Engineer: A lone phenylalanine sits among the arginines of this site on a MoaD family protein from Halobacteria, and the binder facing it is a nanobody.

The target sequence is: MELELRYFAMIREAVGERTTTREFDSGTTVRDVLATLENDYPDLEGTLLADDGTIARSVTVLRNGTNVTHLERGATELADGDTLSITPPVTGG

The starting nanobody is: QVQLVESGGGLVQAGGSLRLSCAASGFTSSIYMMNWFRRAPGKEREFVAAILVEFDETFYTDSVQGRFTISRDHAKNTVSLQMNSLRPEDTAVYYCAAGVTSGGIVYIYWGQGTRVTVSA

Computed backbone of the complex, before any changes:
């Protein structure tokens, strides 16, 4: 299946592109995509996922505009043509 | 100098609507996200809504989903929050915030806030 990945802020700088289109196997989850990015980009290693495999608190992930905290978080399954946006949040303080 | 100026706050009855605006000036480039936060009396400032500038992708805190709409106007560097079906618990000072990247670091700029009061 094919995904559009969108990167923001320091994540974009680590990847070197605003977006990438990438192929993944059927049944791929948000966690799997983040792990793949950490493996492929040295500046992202250890930054997208916490040690327990949950999404790092310093990262917000949107699937087709929906924050994955409203879905299955890292276990959210992705489908062909999905867009995944990966950004640091702006925190209130 | 960088400046965010909110407007549109006021007093409104429950069930009513209000539109907030935020004008951004002095930014040279690289705003990646515009946001609304709010602080209710006696509470911490909390996230309300955000728009990712490049793709106009929006997201919201659960309590406002479906009632509030964040948007950028045609003139750019201005963000609005349309607040519909207002409830007394939406009473707060609303702050505009801008996320900016420079040299791999995220900076946050804040406006002074605009007060919204929703009466029963």
């Amino acid at each position: 299946m094919e995904l559009e990945l969108r990167y923001f802020a320091m994540i974009r700088e680590a990847v070197g592109e605003r977006t990438t289109t990438r192929e993944f196997d059927s049944g791929t989850t948000v966690r799997d995509v983040l792990a793949t990015l950490e493996n492929d980009y040295p500046d992202l290693e250890g930054t997208l996922l916490a040690d327990d495999g949950t999404i790092a608190r310093s990262v917000t992930v949107l699937r087709n505009g929906t924050n994955v905290t409203h879905l299955e978080r890292g276990a959210t399954e992705l489908a062909d043509g999905d867009t995944l946006s990966i950004t640091p949040p702006v925190t209130g303080g | 100098q960088v400046q965010l100026v909110e407007s549109g706050g006021g007093l409104v009855q429950a069930g009513g609507s209000l539109r907030l605006s935020c004008a951004a000036s002095g930014f040279t480039s690289s705003i990646y996200m515009m946001n609304w936060f709010r602080r209710a009396p006696g509470k911490e400032r909390e996230f309300v809504a955000a728009i990712l500038v490049e793709f106009d992708e929006t997201f919201y805190t659960d309590s406002v989903q479906g009632r509030f709409t964040i948007s950028r106007d045609h003139a750019k560097n201005t963000v609005s929050l349309q607040m519909n079906s207002l409830r007394p618990e939406d009473t707060a000072v609303y702050y505009c915030a801008a996320g900016v990247t420079s040299g791999g670091i995220v900076y946050i700029y804040w406006g002074q806030g605009t007060r919204v009061t929703v009466s029963a």

Analyst: Every structure and outcome here is predicted rather than measured. Numbering runs sequentially along each chain, without an antibody scheme.

Engineer: The binder's CDR2 residue Glu54 forms salt bridges with target Arg12 and Arg18. Would p.Glu54Gln make binding worse or better?

Analyst: Far worse, by prediction, with no reliable pose. Glutamine keeps the length but drops the charge, which probably costs attraction to the arginines when nothing compensates.

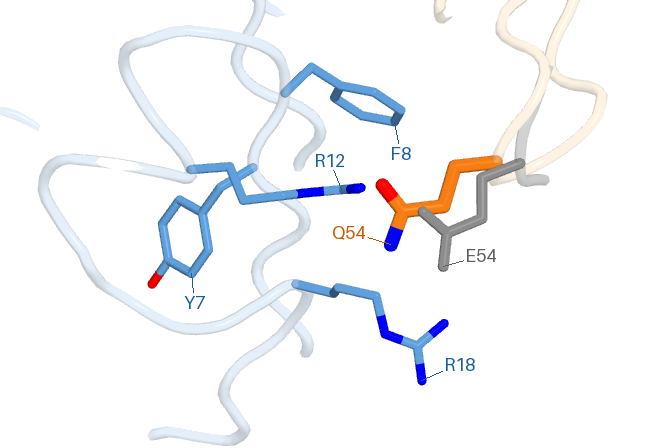
The p.Glu54Gln variant is overlaid on the earlier pose, with the old side chain gray, the new one orange, and target Phe8, Arg12 and Arg18 blue. The close-ups each come from a single predicted structure, whose polar contacts are dashed; the discussion ignores those that don't recur across predictions.

Engineer: Thr101 in CDR3 rests against target Ala9. Suppose I claim p.Thr101Ser beats the current lead.

Analyst: I disagree; predicted binding is about equal. Serine keeps that contact and hydrogen-bonds to the target's Met10 backbone, perhaps offsetting the lost methyl group.

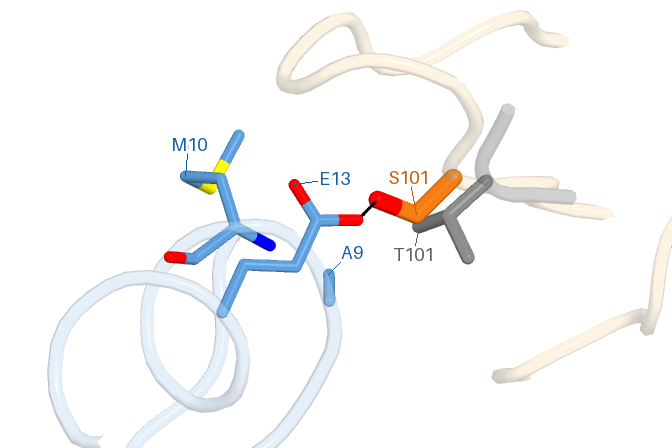
The p.Thr101Ser substitution appears beside target Ala9, Met10 and Glu13.

Engineer: Phe59 in CDR2 touches target Leu62. How does p.Phe59Leu look?

Analyst: Unremarkable, with modelled binding unchanged. Leucine reaches target Leu62 and Val90, while elsewhere backbone hydrogen bonds appear and some packing goes. The ring seems dispensable.

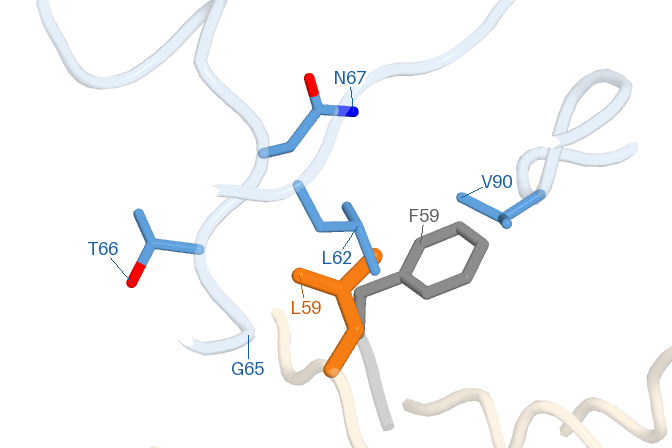
The p.Phe59Leu substitution appears with target Leu62 and Val90.

Engineer: Tyr32 in CDR1 contacts target Ala9 and Pro88, hydrogen-bonding to the latter's backbone. Gly104 in CDR3 grazes target Met10 and Glu13. Would p.Tyr32Leu with p.Gly104Asn hurt or help?

Analyst: Predicted binding is worse. Leucine meets target Phe8 and Pro88 without the hydrogen bond, asparagine only brushes Glu13, and CDR3 loses packing against Ala9 and Met10. Losing tyrosine may matter, but neither substitution is isolated.

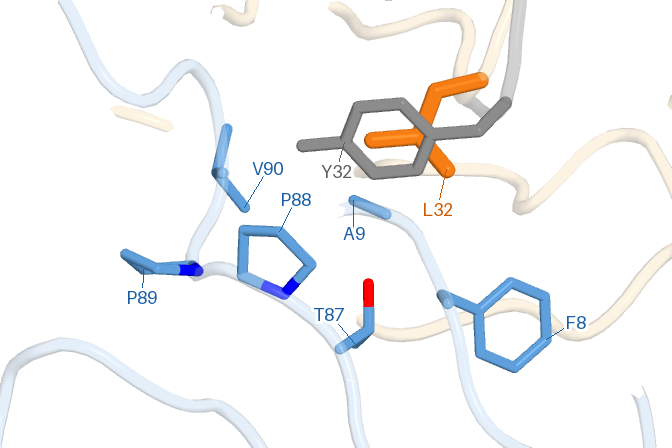
The p.Tyr32Leu substitution appears with target Phe8, Ala9 and Pro88.

Engineer: In CDR2, Leu52 lies against target Phe8 and Thr87, and Phe55 against Arg6, Phe8 and Thr19. Agree or disagree: p.Leu52Phe with p.Phe55Val binds better.

Analyst: Disagree; it is predicted to bind far worse, and no dependable pose emerges. Enlarging one side chain while shrinking the other may spoil the fit around Phe8.

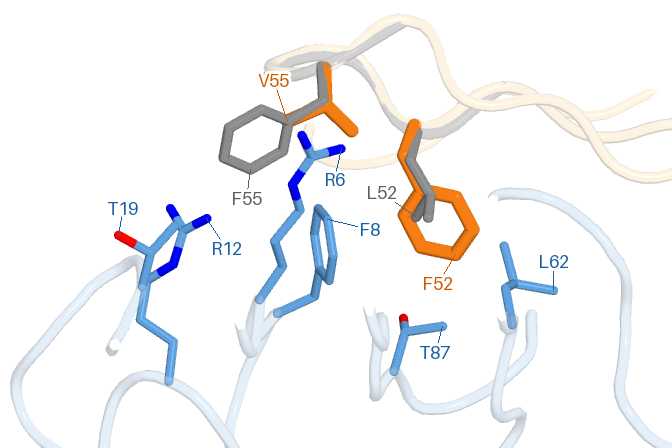
The p.Leu52Phe and p.Phe55Val substitutions are overlaid on the earlier pose near target Arg6, Phe8 and Thr87.

Engineer: How does p.Gly104His look, where glycine only skims target Met10 and Glu13?

Analyst: Expected binding stays level. Histidine scarcely reaches Met10, suggesting a position at the interface's edge.

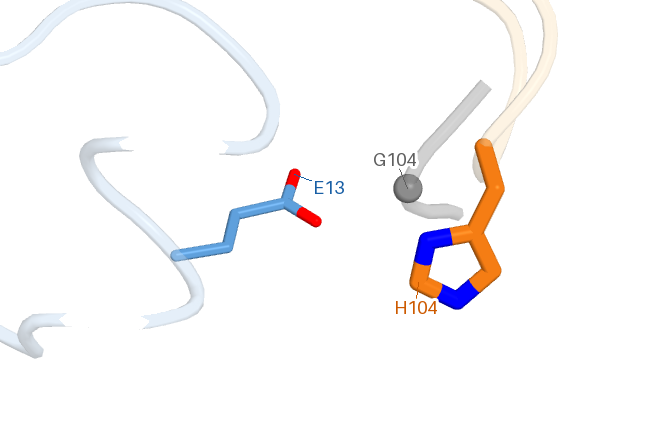
The p.Gly104His substitution appears with target Glu13.

Engineer: Glu54 pairs with the target's arginines, and Thr101 meets its Ala9. Would p.Glu54Gln plus p.Thr101Phe be worse or better?

Analyst: Neither, by prediction. Glutamine hydrogen-bonds to target Arg12 and contacts Phe8 and Arg18, while phenylalanine spreads across Ala9, Met10 and Glu13. Since p.Glu54Gln alone fares far worse, the ring's wider packing appears to compensate.

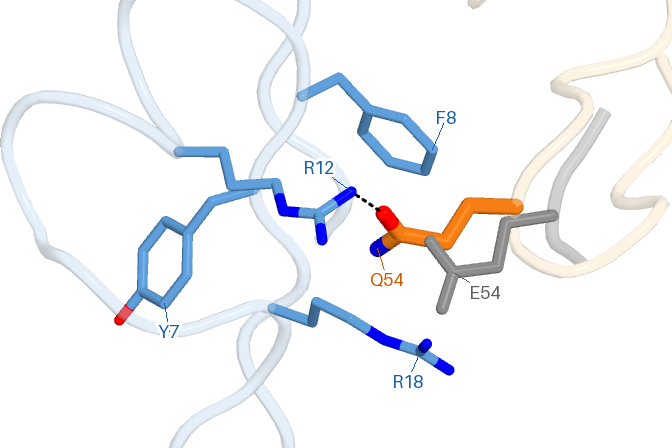
The p.Glu54Gln substitution appears with target Phe8, Arg12 and Arg18.

Engineer: Tyr32 sits against target Ala9 and Pro88, and Leu52 against Phe8 and Thr87. Say I claim p.Tyr32Pro with p.Leu52Val improves binding.

Analyst: I disagree; computed binding is far worse, and the pose is uncertain. Proline could distort CDR1, and valine could fall short of Phe8, but their effects are inseparable here.

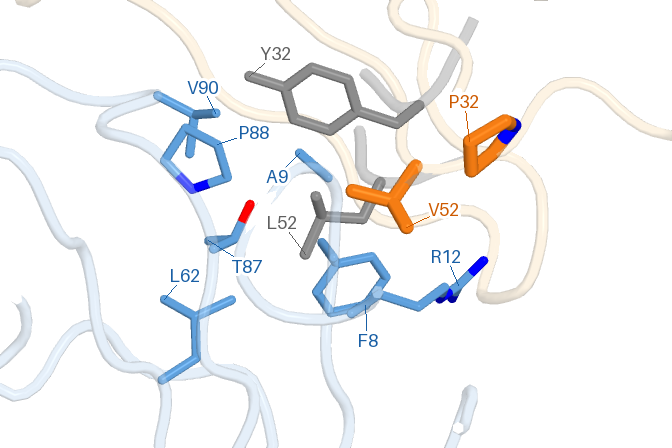
The p.Tyr32Pro and p.Leu52Val substitutions appear with target Phe8, Ala9, Thr87 and Pro88.

Engineer: Glu57 in CDR2 forms a salt bridge with target Arg6, touches Leu62, and hydrogen-bonds to Ser85 and the Gly65 backbone. How does p.Glu57Asp look alongside p.Leu52Trp, at the Phe8 contact?

Analyst: Very poor; predicted binding falls sharply, without a trustworthy pose. Tryptophan may crowd the target's strands, or the shorter aspartate may miss its polar partners.

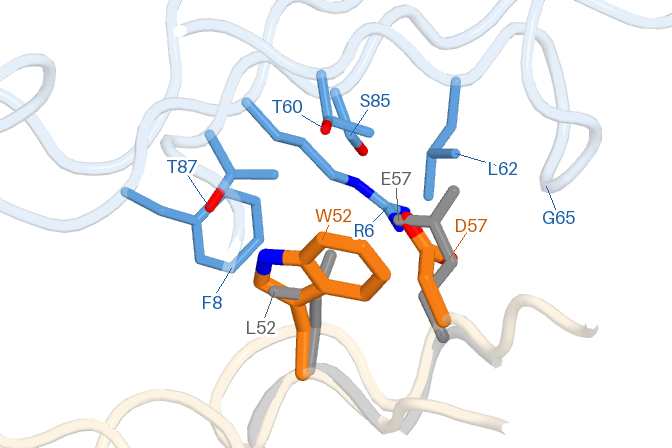
The p.Glu57Asp and p.Leu52Trp substitutions are overlaid on the earlier pose near target Arg6, Phe8 and Ser85.

Engineer: Phe55 covers target Arg6, Phe8 and Thr19, and Phe59 meets Leu62. Would p.Phe55Asp with p.Phe59Trp weaken or strengthen binding?

Analyst: The prediction is far weaker binding, with no settled placement. Trading an aromatic ring for a charge beside Phe8 could be costly, as could tryptophan's bulk.

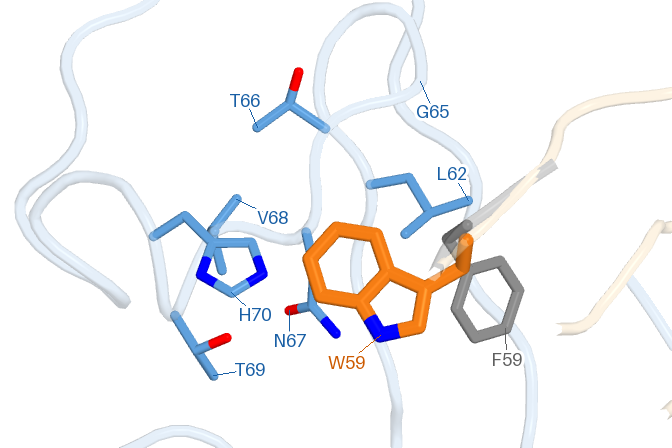
The p.Phe59Trp substitution is overlaid on the earlier pose near target Leu62, Gly65 and His70.

Engineer: Take p.Leu52Phe alone, replacing the leucine against target Phe8 and Thr87. Do you agree that it beats the current lead?

Analyst: No, it is expected to bind worse. Its contacts are unreliable, but the single substitution suggests that leucine fits this spot better than a bulkier, rigid ring.

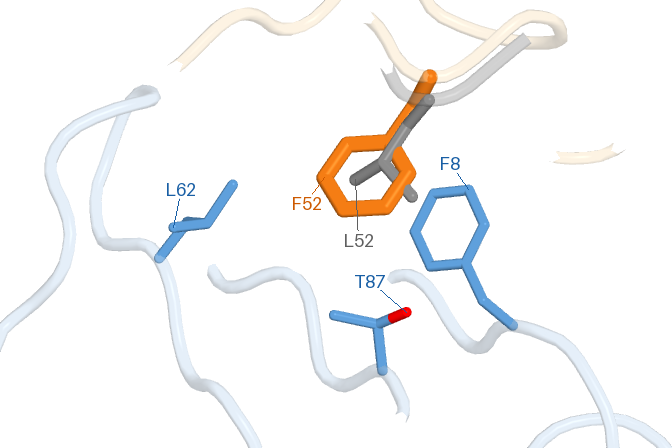
The p.Leu52Phe substitution appears with target Phe8, Leu62 and Thr87.

Engineer: How about p.Glu54Asp, at the salt bridges to target Arg12 and Arg18?

Analyst: Predicted binding is essentially unchanged. Aspartate keeps those bridges, so the shorter acid apparently reaches far enough.

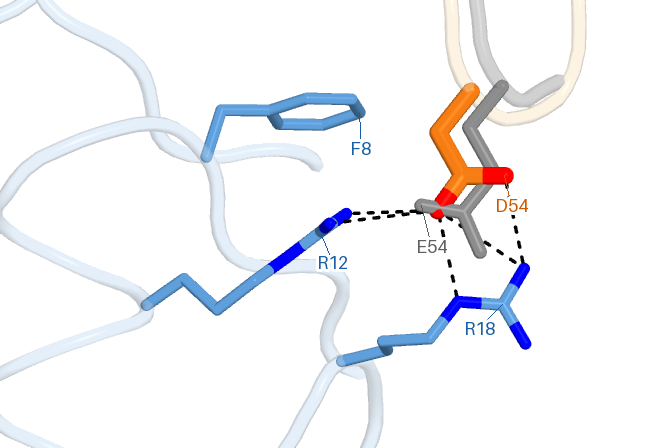
The p.Glu54Asp substitution appears with target Phe8, Arg12 and Arg18.

Engineer: In CDR3, Thr101 touches target Ala9, and Val106 touches Met10 and Pro88. Would p.Thr101Phe with p.Val106Leu be worse or better?

Analyst: Far worse in the predictions, with no credible pose. Phenylalanine is tolerated in the earlier trial, so the leucine, or crowding between the enlarged residues near Met10, may be responsible.

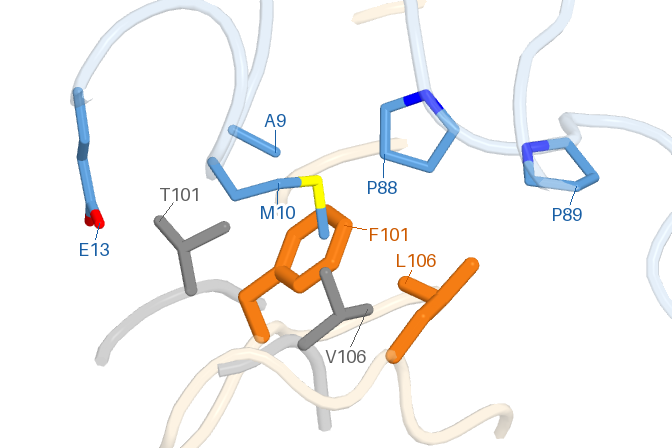
The p.Thr101Phe and p.Val106Leu substitutions appear with target Ala9, Met10 and Pro88.

Engineer: Leu52 contacts target Phe8 and Thr87, while Gly99 in CDR3 just brushes Val90. My claim is that p.Leu52Asp with p.Gly99Asp binds better.

Analyst: I disagree; modelled binding is far worse, and the pose is unresolved. Both substitutions put charge beside nonpolar target residues, where shedding water is probably expensive.

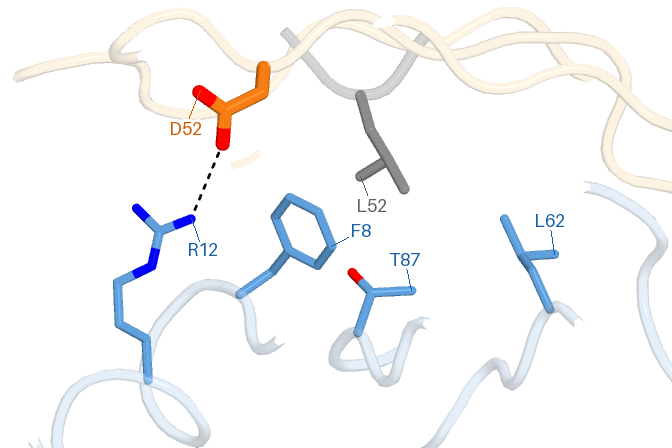
The p.Leu52Asp substitution appears with target Phe8, Leu62 and Thr87.

Engineer: Ile108 in CDR3 leans on target Val90. How does p.Ile108Val look?

Analyst: Promising: predicted binding improves, and this becomes the current lead. Valine, one carbon smaller, still meets Val90, so the contacts do not explain the gain.

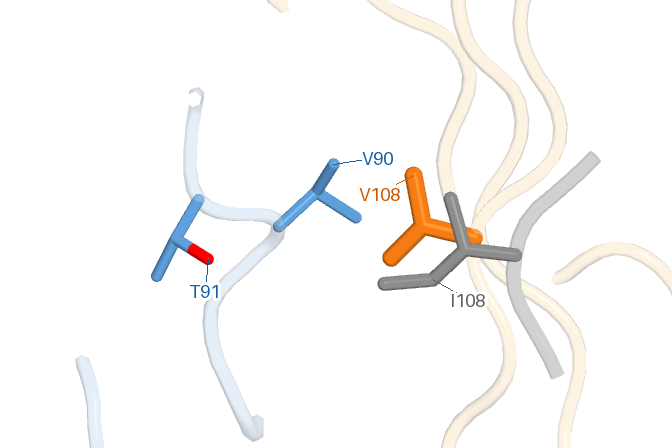
The p.Ile108Val substitution appears with target Val90 and Thr91.

Engineer: Thr58 in CDR2 grazes target Gly65, and Thr101 touches Ala9. Would adding p.Thr58Ala and p.Thr101Ser hurt or help?

Analyst: Computed binding improves, and both carry forward. Alanine still grazes Gly65, serine adds its hydrogen bond to the target's Met10 backbone, and binder Phe59 gains contact with target Thr60. Serine alone is neutral on the starting design, so neither substitution earns sole credit.

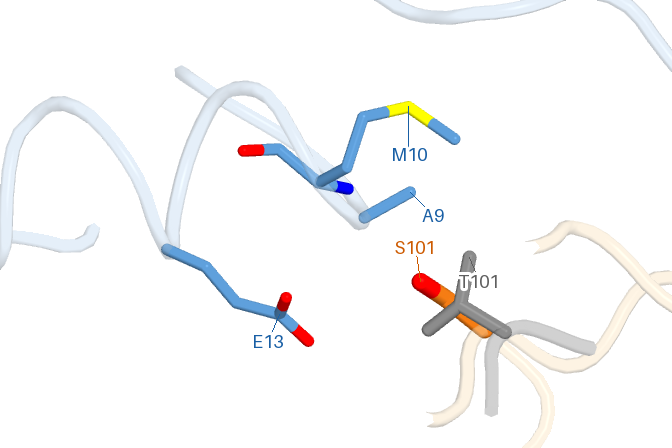
The p.Thr101Ser substitution appears with target Ala9, Met10 and Glu13.

Engineer: Ser101 now engages target Ala9 and the Met10 backbone, while Glu54 bridges Arg12 and Arg18. Agree or disagree: p.Glu54Asp with p.Ser101Phe beats the current lead.

Analyst: Agree; it is predicted to bind better, and both are kept. Aspartate retains the salt bridges, while phenylalanine trades the hydrogen bond for packing across Ala9, Met10 and Glu13. Covering the start of that target helix plausibly helps, though this trial does not separate the substitutions.

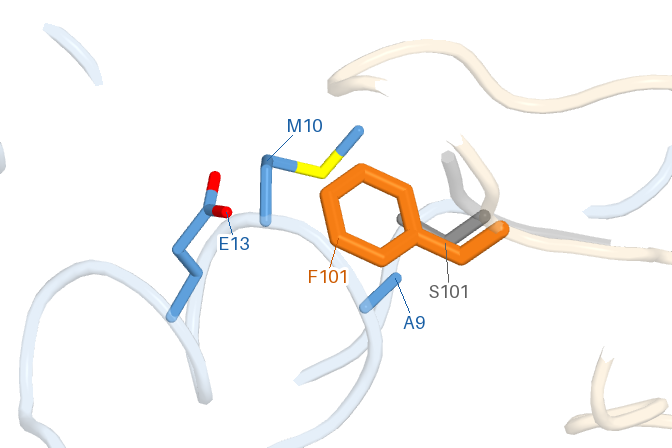
The p.Ser101Phe substitution appears with target Ala9, Met10 and Glu13.

Engineer: Which variant ranks highest overall?

Analyst: The one carrying p.Glu54Asp, p.Thr58Ala, p.Thr101Phe and p.Ile108Val. It is predicted to bind far better than the start, with a confidently modelled interface.

Its sequence is: QVQLVESGGGLVQAGGSLRLSCAASGFTSSIYMMNWFRRAPGKEREFVAAILVDFDEAFYTDSVQGRFTISRDHAKNTVSLQMNSLRPEDTAVYYCAAGVFSGGIVYVYWGQGTRVTVSA

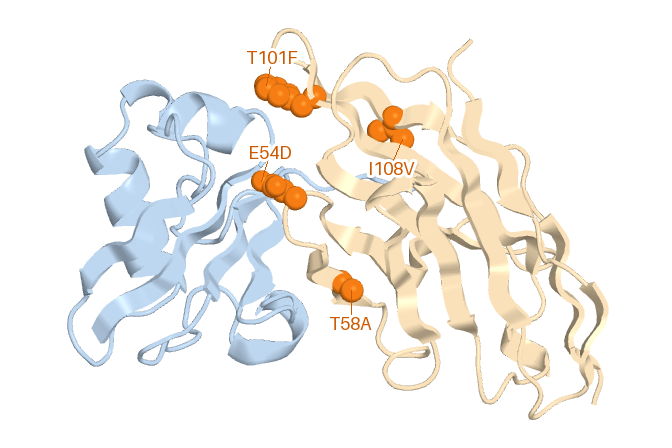
The final complex shows the target in pale blue and the binder in pale orange, with side chains that differ from the start as orange spheres.

Engineer: What does this target want from a binder?

Analyst: The predictions favor nonpolar packing around target Phe8, supplied by binder Leu52 and Phe55, with acids nearby. Either aspartate or glutamate at binder position 54 pairs with target Arg12 and Arg18, while binder Glu57 pairs with Arg6.

Along the target's tail, binder Tyr32 and Val106 hold Pro88, and binder Met33, Asn35, Phe37 and Val108 surround Val90, with valine preferred to isoleucine at 108. Binder Phe101 covers target Ala9, Met10 and Glu13, though its benefit seems to depend on the accompanying substitutions. Binder position 59 tolerates leucine, and 104 tolerates histidine.

The predictions disfavor phenylalanine at 52 and removing the charge at 54 without compensation. Every variant replacing Leu52 ranks lower. On the weaker evidence of paired substitutions, they also argue against replacing Tyr32 or Phe55, shortening Glu57, enlarging 101 and 106 together, or putting charge against the target's nonpolar patches.